How does a binder grip a surface that is both acidic and oily? This site on a cytochrome c domain-containing protein from Myxococcota sets aspartates and glutamates beside leucines, alanines and prolines. Covering nonpolar groups is favorable, while stripping water from charges is costly. Every structure and binding outcome here is a computer model's prediction, and none has been measured.

The target sequence is: MPRFPLILLFSFFLGFGGCREKPWPEGPPQSQDEQLAESVWVSRCAECHGRTGRGDGPGAAALKQKPPDFSDPEWQRIEDDDAELEAVILLGGPPLGYSPEMPANPDLAKTPAVGPLLVKKIRSLERK

The starting binder is a nanobody: QVQLQESGGGLVQPGGSLRLSCAASGRTSDIPSMSWFRQAPGKEREFVATAGRSGSRTFYADSVQGRFTVSRDNAKNTVYLQMNSLKPEDTAVYYCAIAVRTESGLFFLYWGQGTQVTVSS

The predicted pose of the binder on its target:
Amino acid sequence: MPRFPLILLFSFFLGFGGCREKPWPEGPPQSQDEQLAESVWVSRCAECHGRTGRGDGPGAAALKQKPPDFSDPEWQRIEDDDAELEAVILLGGPPLGYSPEMPANPDLAKTPAVGPLLVKKIRSLERK
Amino acid sequence: QVQLQESGGGLVQPGGSLRLSCAASGRTSDIPSMSWFRQAPGKEREFVATAGRSGSRTFYADSVQGRFTVSRDNAKNTVYLQMNSLKPEDTAVYYCAIAVRTESGLFFLYWGQGTQVTVSS
């Protein structure tokens, strides 16, 4: 008799006892806004910034300036204004004194929770 | 409550120079950057140059790199655009733009009214 029980023994274990789900961005998105923020991160931001924010996305090599390394604690300490980062996401780099290769995302004005959530994502990428 | 006053546009021959100014007044307690954009007839508004908070960070569109210089006088809340080696393709309405922190802590983008630059023989 063939058997193939194997596949399932992988992940039985997850969620023992109480809920261990971390809030996004450390855990999976739970609200509609978090789902949209995750989608925007993966489909737009990570292309240049990398999925872990180290400025190493597949599109980064084509840039004249390397994207910032969000995992760097020194960058996080210096760039400590969440409202400024939200403005950069919405308006692009130049109006805030950053690289013109950081594009605007004006469509996110229609989903106003997404900008702050993307800033929260950026902050979560700090190394430690 | 922020007002932007642009000046310095005009008609100039190819190869000539112009210097644009934009002074910000009103409630301008924190201006992280001052920028120039332009819009040619029938085209979308495009980025030209920006000066960061102290004027030490500057960025240029590829089409103006090496010909235009942006600078900033923080005491006057004024941004300048020195435009050299002007070409007919530089013909546009030039707008200054500034990001200003509101009392709520969020940034709001203000635009000037625009100044016409015409490069033709």

Residues are numbered sequentially along each chain, not by an antibody scheme. Each trial makes one or more swaps in the incumbent, the best design so far.

## Trial 1: Proline in CDR1

The binder's P32 only grazes target E84 and L96. What does P32->L do?

It gives a better predicted binder, which becomes the incumbent. L32 rests on target A83. Binder F37, F47 and R53 gain contacts with target P94, G97 and E84, respectively, while binder S33 leaves target L96 and binder F107 leaves target A83. Replacing the rigid proline may let the interface resettle.

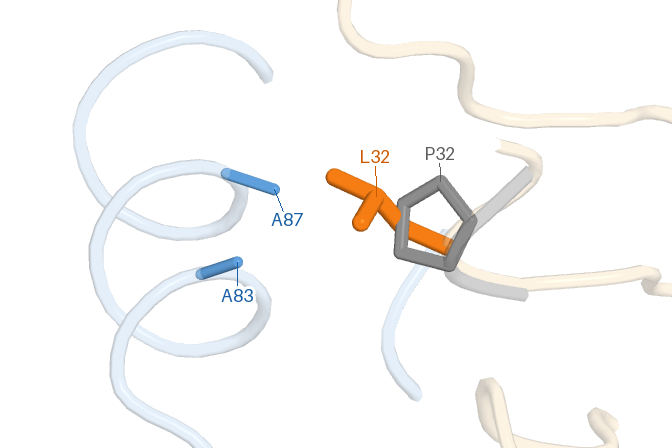
P32->L beside target A83 and A87, with the old side chain overlaid on the new pose in gray, the new one in orange and the target in blue. In every panel, a dashed line is a polar contact in that particular model; the text counts only contacts that most of the models share.

## Trial 2: Moving an arginine

Binder S35 hydrogen-bonds to the backbone of target P95, and binder R53 forms a salt bridge with target D81. Binder F59 meets target G97, while binder F107 covers the target helix at E86, A87, L90 and L91. What follows from S35->R + R53->L + F59->Y + F107->L?

The variant is predicted to bind far worse, and it cannot be placed reliably on the target. Crowding at 35 or the lost charge at 53 could contribute, but no swap can be singled out.

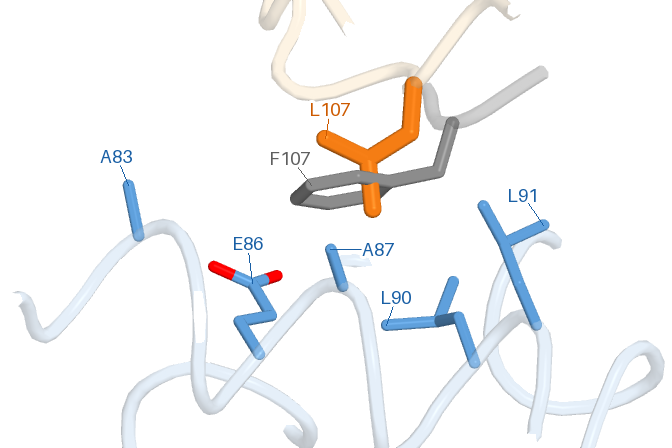
F107->L with target A83, E86, A87, L90 and L91.

## Trial 3: Rings in CDR3

Binder S35 and L109 contact target P95, binder R101 brushes target A83, and binder F107 lies on the helix. How does S35->G + R101->S + F107->Y + L109->F fare?

This is a far poorer predicted binder. Its docking is too uncertain for contacts to explain why.

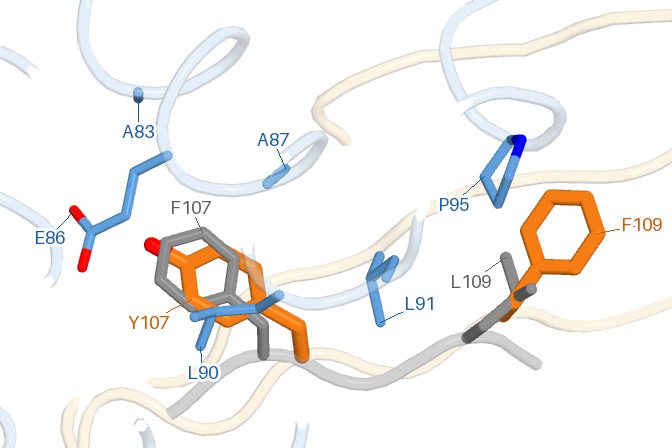
F107->Y + L109->F with target E86, A87, L90, L91 and P95.

## Trial 4: The CDR1 serines

Binder S33 and S35 both hydrogen-bond to target P95's backbone. Binder R53 pairs with target D81, and binder F108 skims target L91. Where does S33->M + S35->G + R53->H + F108->Y lead?

Predicted binding is far worse. The pose shifts, the serine bonds vanish, and H53 offers target D81 a hydrogen bond in place of the salt bridge. Weaker polar anchoring is a plausible cause.

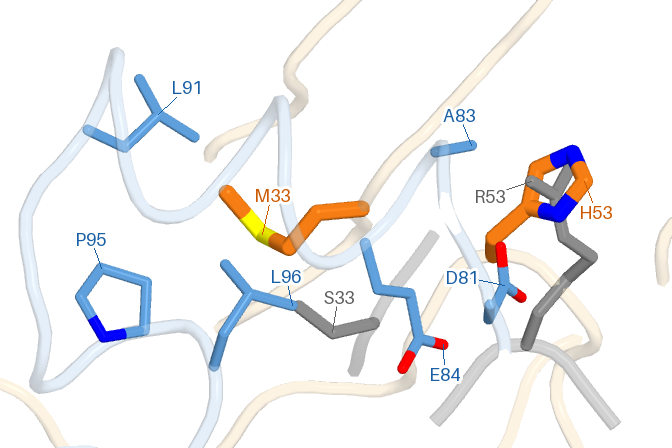
R53->H + S33->M with target D81, E84, L91 and P95.

## Trial 5: Along CDR2

Binder T50 hydrogen-bonds to target P95 and, like binder F59, touches target G97. Binder G52 sits near target E84, and binder R53 pairs with target D81. What would you expect of T50->I + G52->P + R53->K + F59->V?

The result is a much poorer predicted binder. I50 lies against target L96 and G97, but the bonds from binder positions 35 and 50 are gone, and K53 finds no lasting partner. Keeping a positive charge apparently does not guarantee keeping a salt bridge.

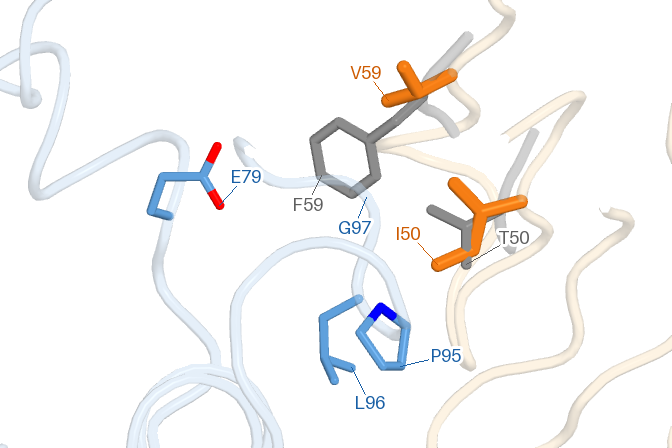
T50->I + F59->V with target E79, P95, L96 and G97.

## Trial 6: Polar groups in CDR3

Binder R57 forms salt bridges with target E79 and E84. Binder F59, F107 and L109 cover the target's G97, helix and P95, respectively. What happens with R57->K + F59->W + F107->S + L109->R?

The design is predicted to bind far worse, and no dependable pose emerges. Serine and arginine probably suit the nonpolar patch badly, though the CDR2 swaps may share the blame.

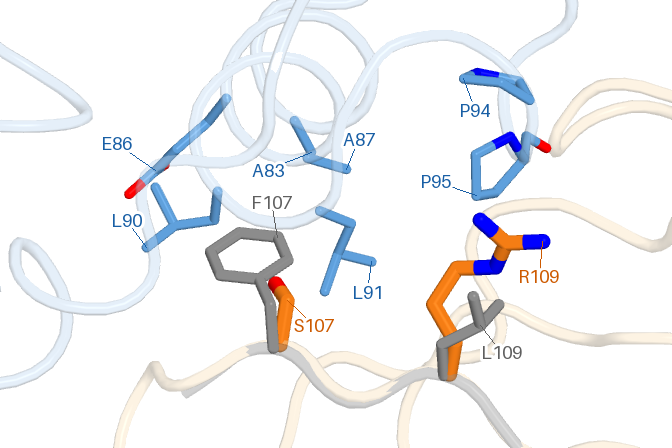
F107->S + L109->R, overlaid on the earlier pose, with target A87, L90, L91 and P95.

## Trial 7: Redistributing bulk and charge

Binder S33 and T50 hydrogen-bond to target P95, while binder G52 and R101 just reach target E84 and A83, respectively. Does S33->G + T50->V + G52->R + R101->F help or hurt?

It yields a far better predicted binder, and all four swaps carry forward. R52 forms salt bridges with target E79 and E84, lies along target L96 and hydrogen-bonds to its backbone. V50 also meets that leucine, though the bonds to target P95 are lost. Arginine is the likely contributor, since its charged tip suits the acids and its hydrocarbon stem the leucine, but this trial does not isolate it.

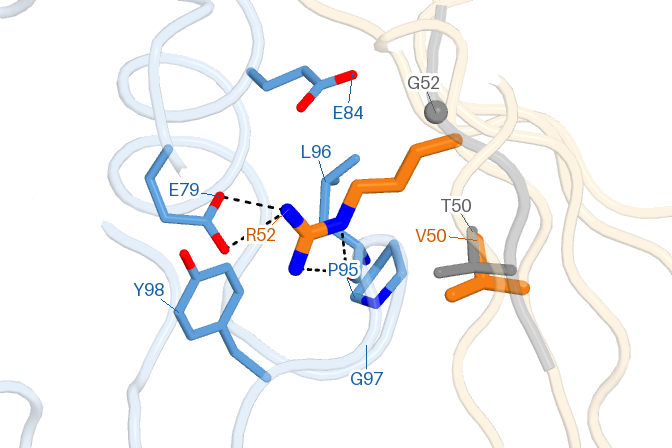
G52->R + T50->V with target E79, E84, P95 and L96.

## Trial 8: Adding acids

Binder G33 and S35 lightly touch target L96 and P95, respectively. Binder R52 holds the target glutamates, and binder F107 covers the helix. What comes of G33->H + S35->E + R52->M + F107->D?

Binding is predicted to be far worse, with no trustworthy placement. Removing a positive charge and adding negative ones probably sets up repulsion at this acidic site.

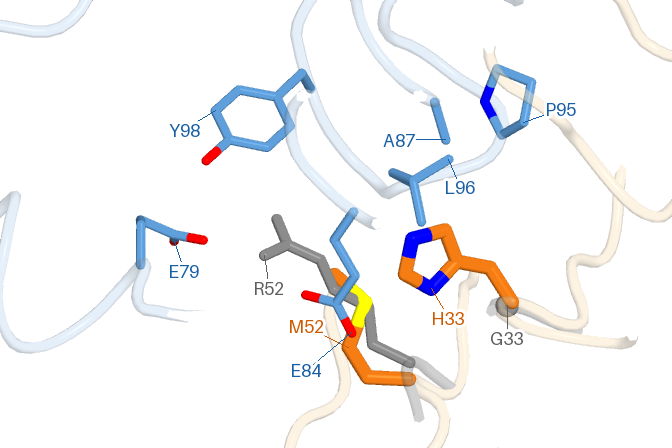
R52->M + G33->H, overlaid on the earlier pose, with target E79, E84, P95 and L96.

## Trial 9: A methyl, a hydroxyl and two leucines

Binder V50 rests on target L96, which binder G33 only grazes. Binder F101 has no steady partner, and binder F108 brushes target L91. How about G33->A + V50->T + F101->L + F108->L?

This one is predicted to bind better and becomes the incumbent. T50 keeps the leucine contact, and both it and binder S35 regain hydrogen bonds to target P95. The other new side chains touch the target only lightly. Threonine may help by combining valine's shape with a hydroxyl, although the credit belongs to the set.

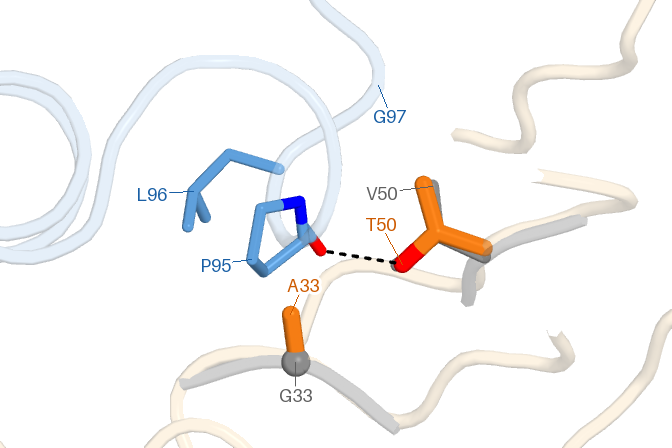
V50->T + G33->A with target P95, L96 and G97.

## Trial 10: Changes in all three loops

Binder L32, F59 and L109 sit against target A83, G97 and P95, respectively, and binder R57 engages target I78 and E79. What does L32->T + R57->A + F59->W + L109->F bring?

A far poorer predicted binder results, and its position on the target is unresolved. Alanine cannot form R57's salt bridge, and the larger rings might not fit.

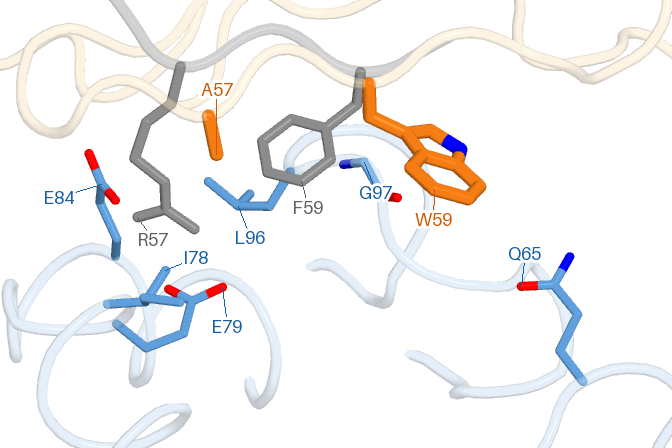
F59->W + R57->A, overlaid on the earlier pose, with target I78, E79 and G97.

## Trial 11: Glycine at 52

Binder R52 spans target E79, E84 and L96. What does R52->G do by itself?

It makes the design a far poorer predicted binder. G52 scarcely reaches target E84, and new contacts from binder T50 and R53 do not compensate. This isolated swap supports the idea that arginine drives much of the gain in trial 7.

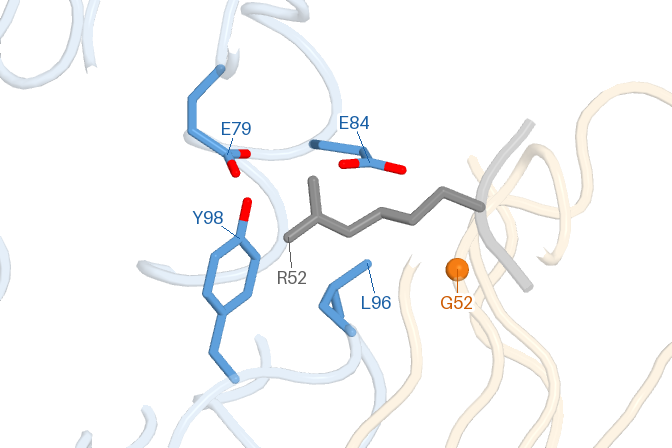
R52->G with target E79, E84, L96 and Y98.

## Trial 12: Around the rim

Binder S29, S56 and V100 have no lasting target contact, and binder L101 skims target A83. Which way does S29->F + S56->D + V100->L + L101->R go?

Predicted binding is about the same, so the incumbent stays. None of the new side chains takes a firm hold, which probably explains the indifference.

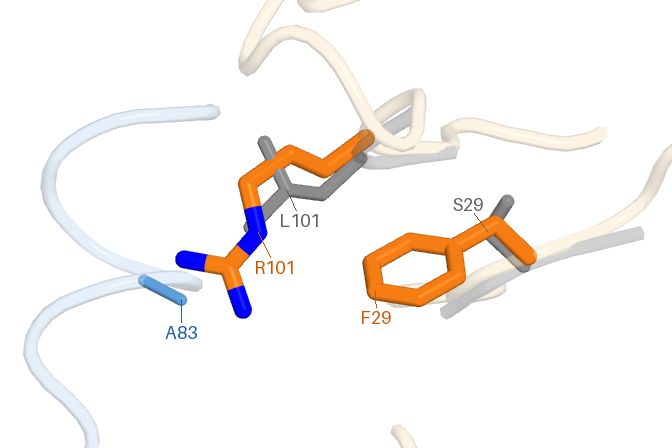
L101->R + S29->F with target A83.

## Trial 13: Leucine at 28

Binder T28, in CDR1, has no regular partner on the target. What is the effect of T28->L?

The prediction is essentially unchanged, and the swap is not kept. L28 finds no partner either, so its extra nonpolar surface presumably goes unused.

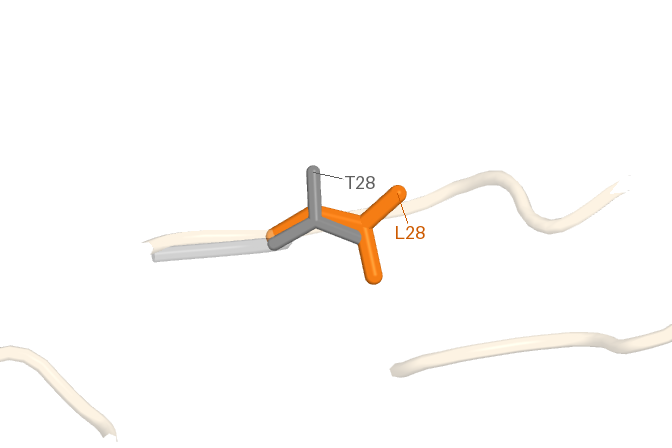
T28->L, with no target residue near enough to draw.

## Trial 14: Exchanging polar groups in CDR2

Binder L32 and F59 meet target A83 and G97, respectively. Binder R52 holds the glutamates, and binder L108 grazes target L91. How does L32->I + R52->G + F59->Y + L108->M compare?

It is predicted to bind worse. R52's salt bridges disappear, but I32 reaches target E84, Y59 hydrogen-bonds to target E79, and binder R57 switches from that glutamate to target D80. These contacts may explain why the loss is smaller than with R52->G alone.

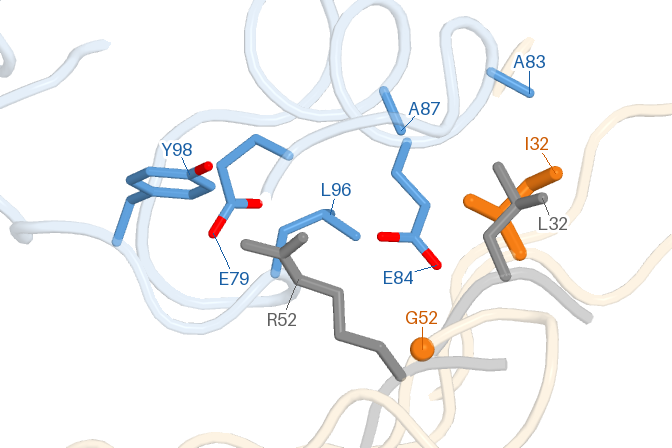
L32->I + R52->G with target E79, A83, E84 and L96.

## Trial 15: Asparagines and a valine

Binder R52 and S54 both engage target E84, binder F107 covers the helix, and binder L108 brushes target L91. What should R52->N + S54->N + F107->V + L108->N do?

The variant is a much poorer predicted binder. N52 hardly reaches target E84, N54 lets go, and V107 retains only target A87. Losses on both the acidic and nonpolar patches probably add up.

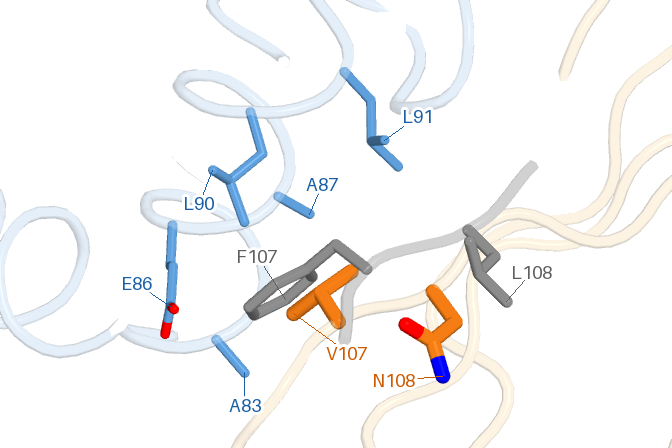
F107->V + L108->N with target E86, A87, L90 and L91.

## Trial 16: Tyrosine at 109

Binder L109 leans on target P95. How does the site respond to L109->Y?

Predicted binding gets worse. Y109 still touches that proline, but binder T50 loses its hydrogen bond there and binder F47 leaves target P94. The larger ring seems to disturb neighboring contacts.

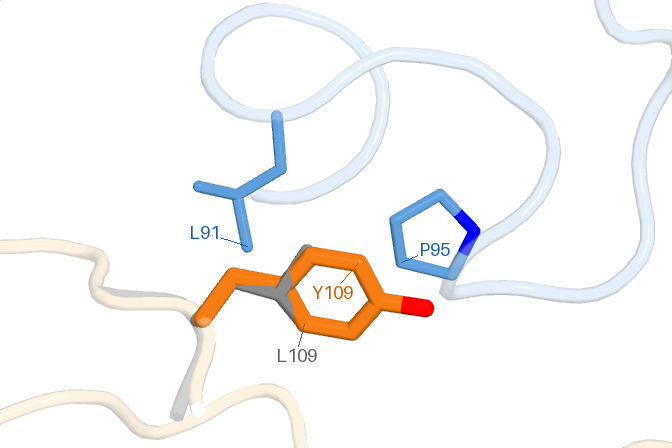
L109->Y with target L91 and P95.

## Trial 17: CDR2 and the helix contact

Binder S54 hydrogen-bonds to target E84, and binder R57 holds target I78 and E79. Binder F59 and F107 cover target G97 and the helix. What do you expect from S54->G + R57->K + F59->L + F107->Y?

It is predicted to bind about as well as the incumbent, which stays. G54 and K57 give up firm contacts, while L59 keeps target G97. Y107 preserves the helix contacts, adds target A83 and hydrogen-bonds to target E86. Gains and losses may cancel, and tyrosine here is unlikely to explain trial 3 alone.

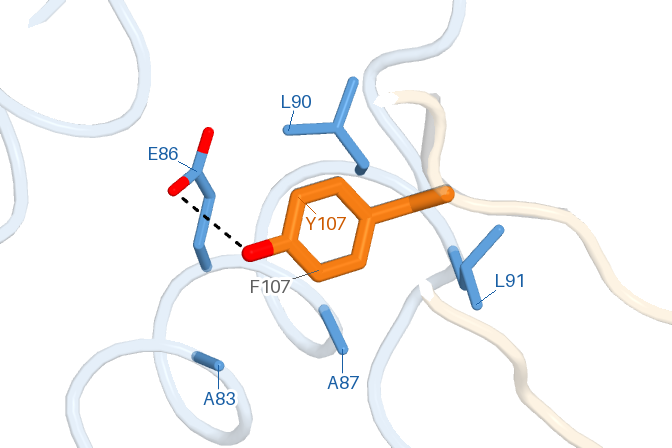
F107->Y with target A83, E86, A87, L90 and L91.

## Trial 18: Leucine at 52

Binder R52 makes both polar and packing contacts across target E79, E84 and L96. Where does R52->L leave the design?

It is a poorer predicted binder, though the drop is smaller than with glycine alone. L52 still presses against target E84 and L96 but makes no polar bonds, and binder R57 loses target I78. Both bulk and charge appear to contribute at 52.

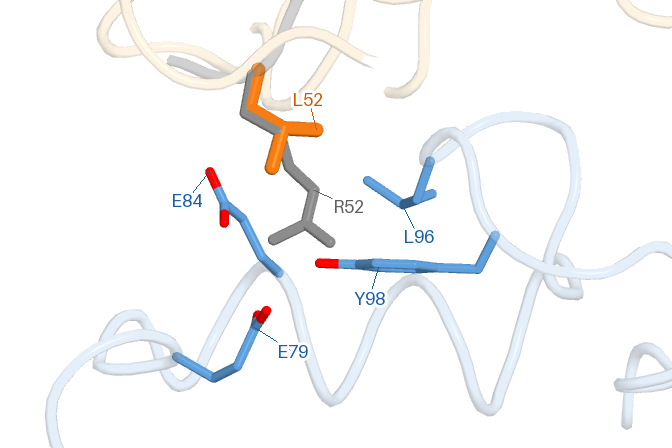
R52->L with target E79, E84, L96 and Y98.

## What this target wants

The best design comes from trial 9 and is a far better predicted binder than the start, with a confidently modelled interface. Its net swaps are P32->L + S33->A + G52->R + R101->L + F108->L, with threonine restored at 50.

Its sequence is: QVQLQESGGGLVQPGGSLRLSCAASGRTSDILAMSWFRQAPGKEREFVATARRSGSRTFYADSVQGRFTVSRDNAKNTVYLQMNSLKPEDTAVYYCAIAVLTESGLFLLYWGQGTQVTVSS

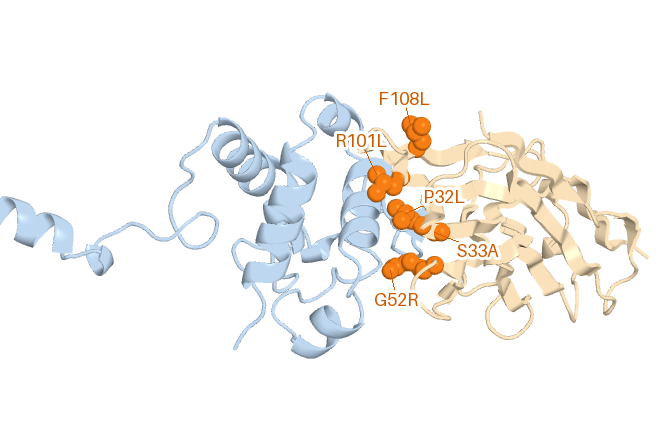
The final complex, with the target in pale blue, the binder in pale orange and side chains that differ from the start as orange spheres.

On the acidic patch, the predictions favor a positively charged CDR2. Binder R52 has the clearest support, reaching target E79 and E84 while covering target L96. Binder R53 and R57 add salt bridges and binder S54 adds hydrogen bonding, though none of these is tested alone.

Around the target's prolines, the predictions favor small hydroxyl side chains at binder 35 and 50 to meet the backbone, flanked by binder F37, F47 and F59. They also favor leucine at binder 32 and 109, and an aromatic ring at 107 across the target helix.

They disfavor replacing R52, putting a bulky ring at 109, and sets of swaps that bring acids into the interface or shrink the side chain at 107. Swaps at positions that never reach the target leave predicted binding about where it is.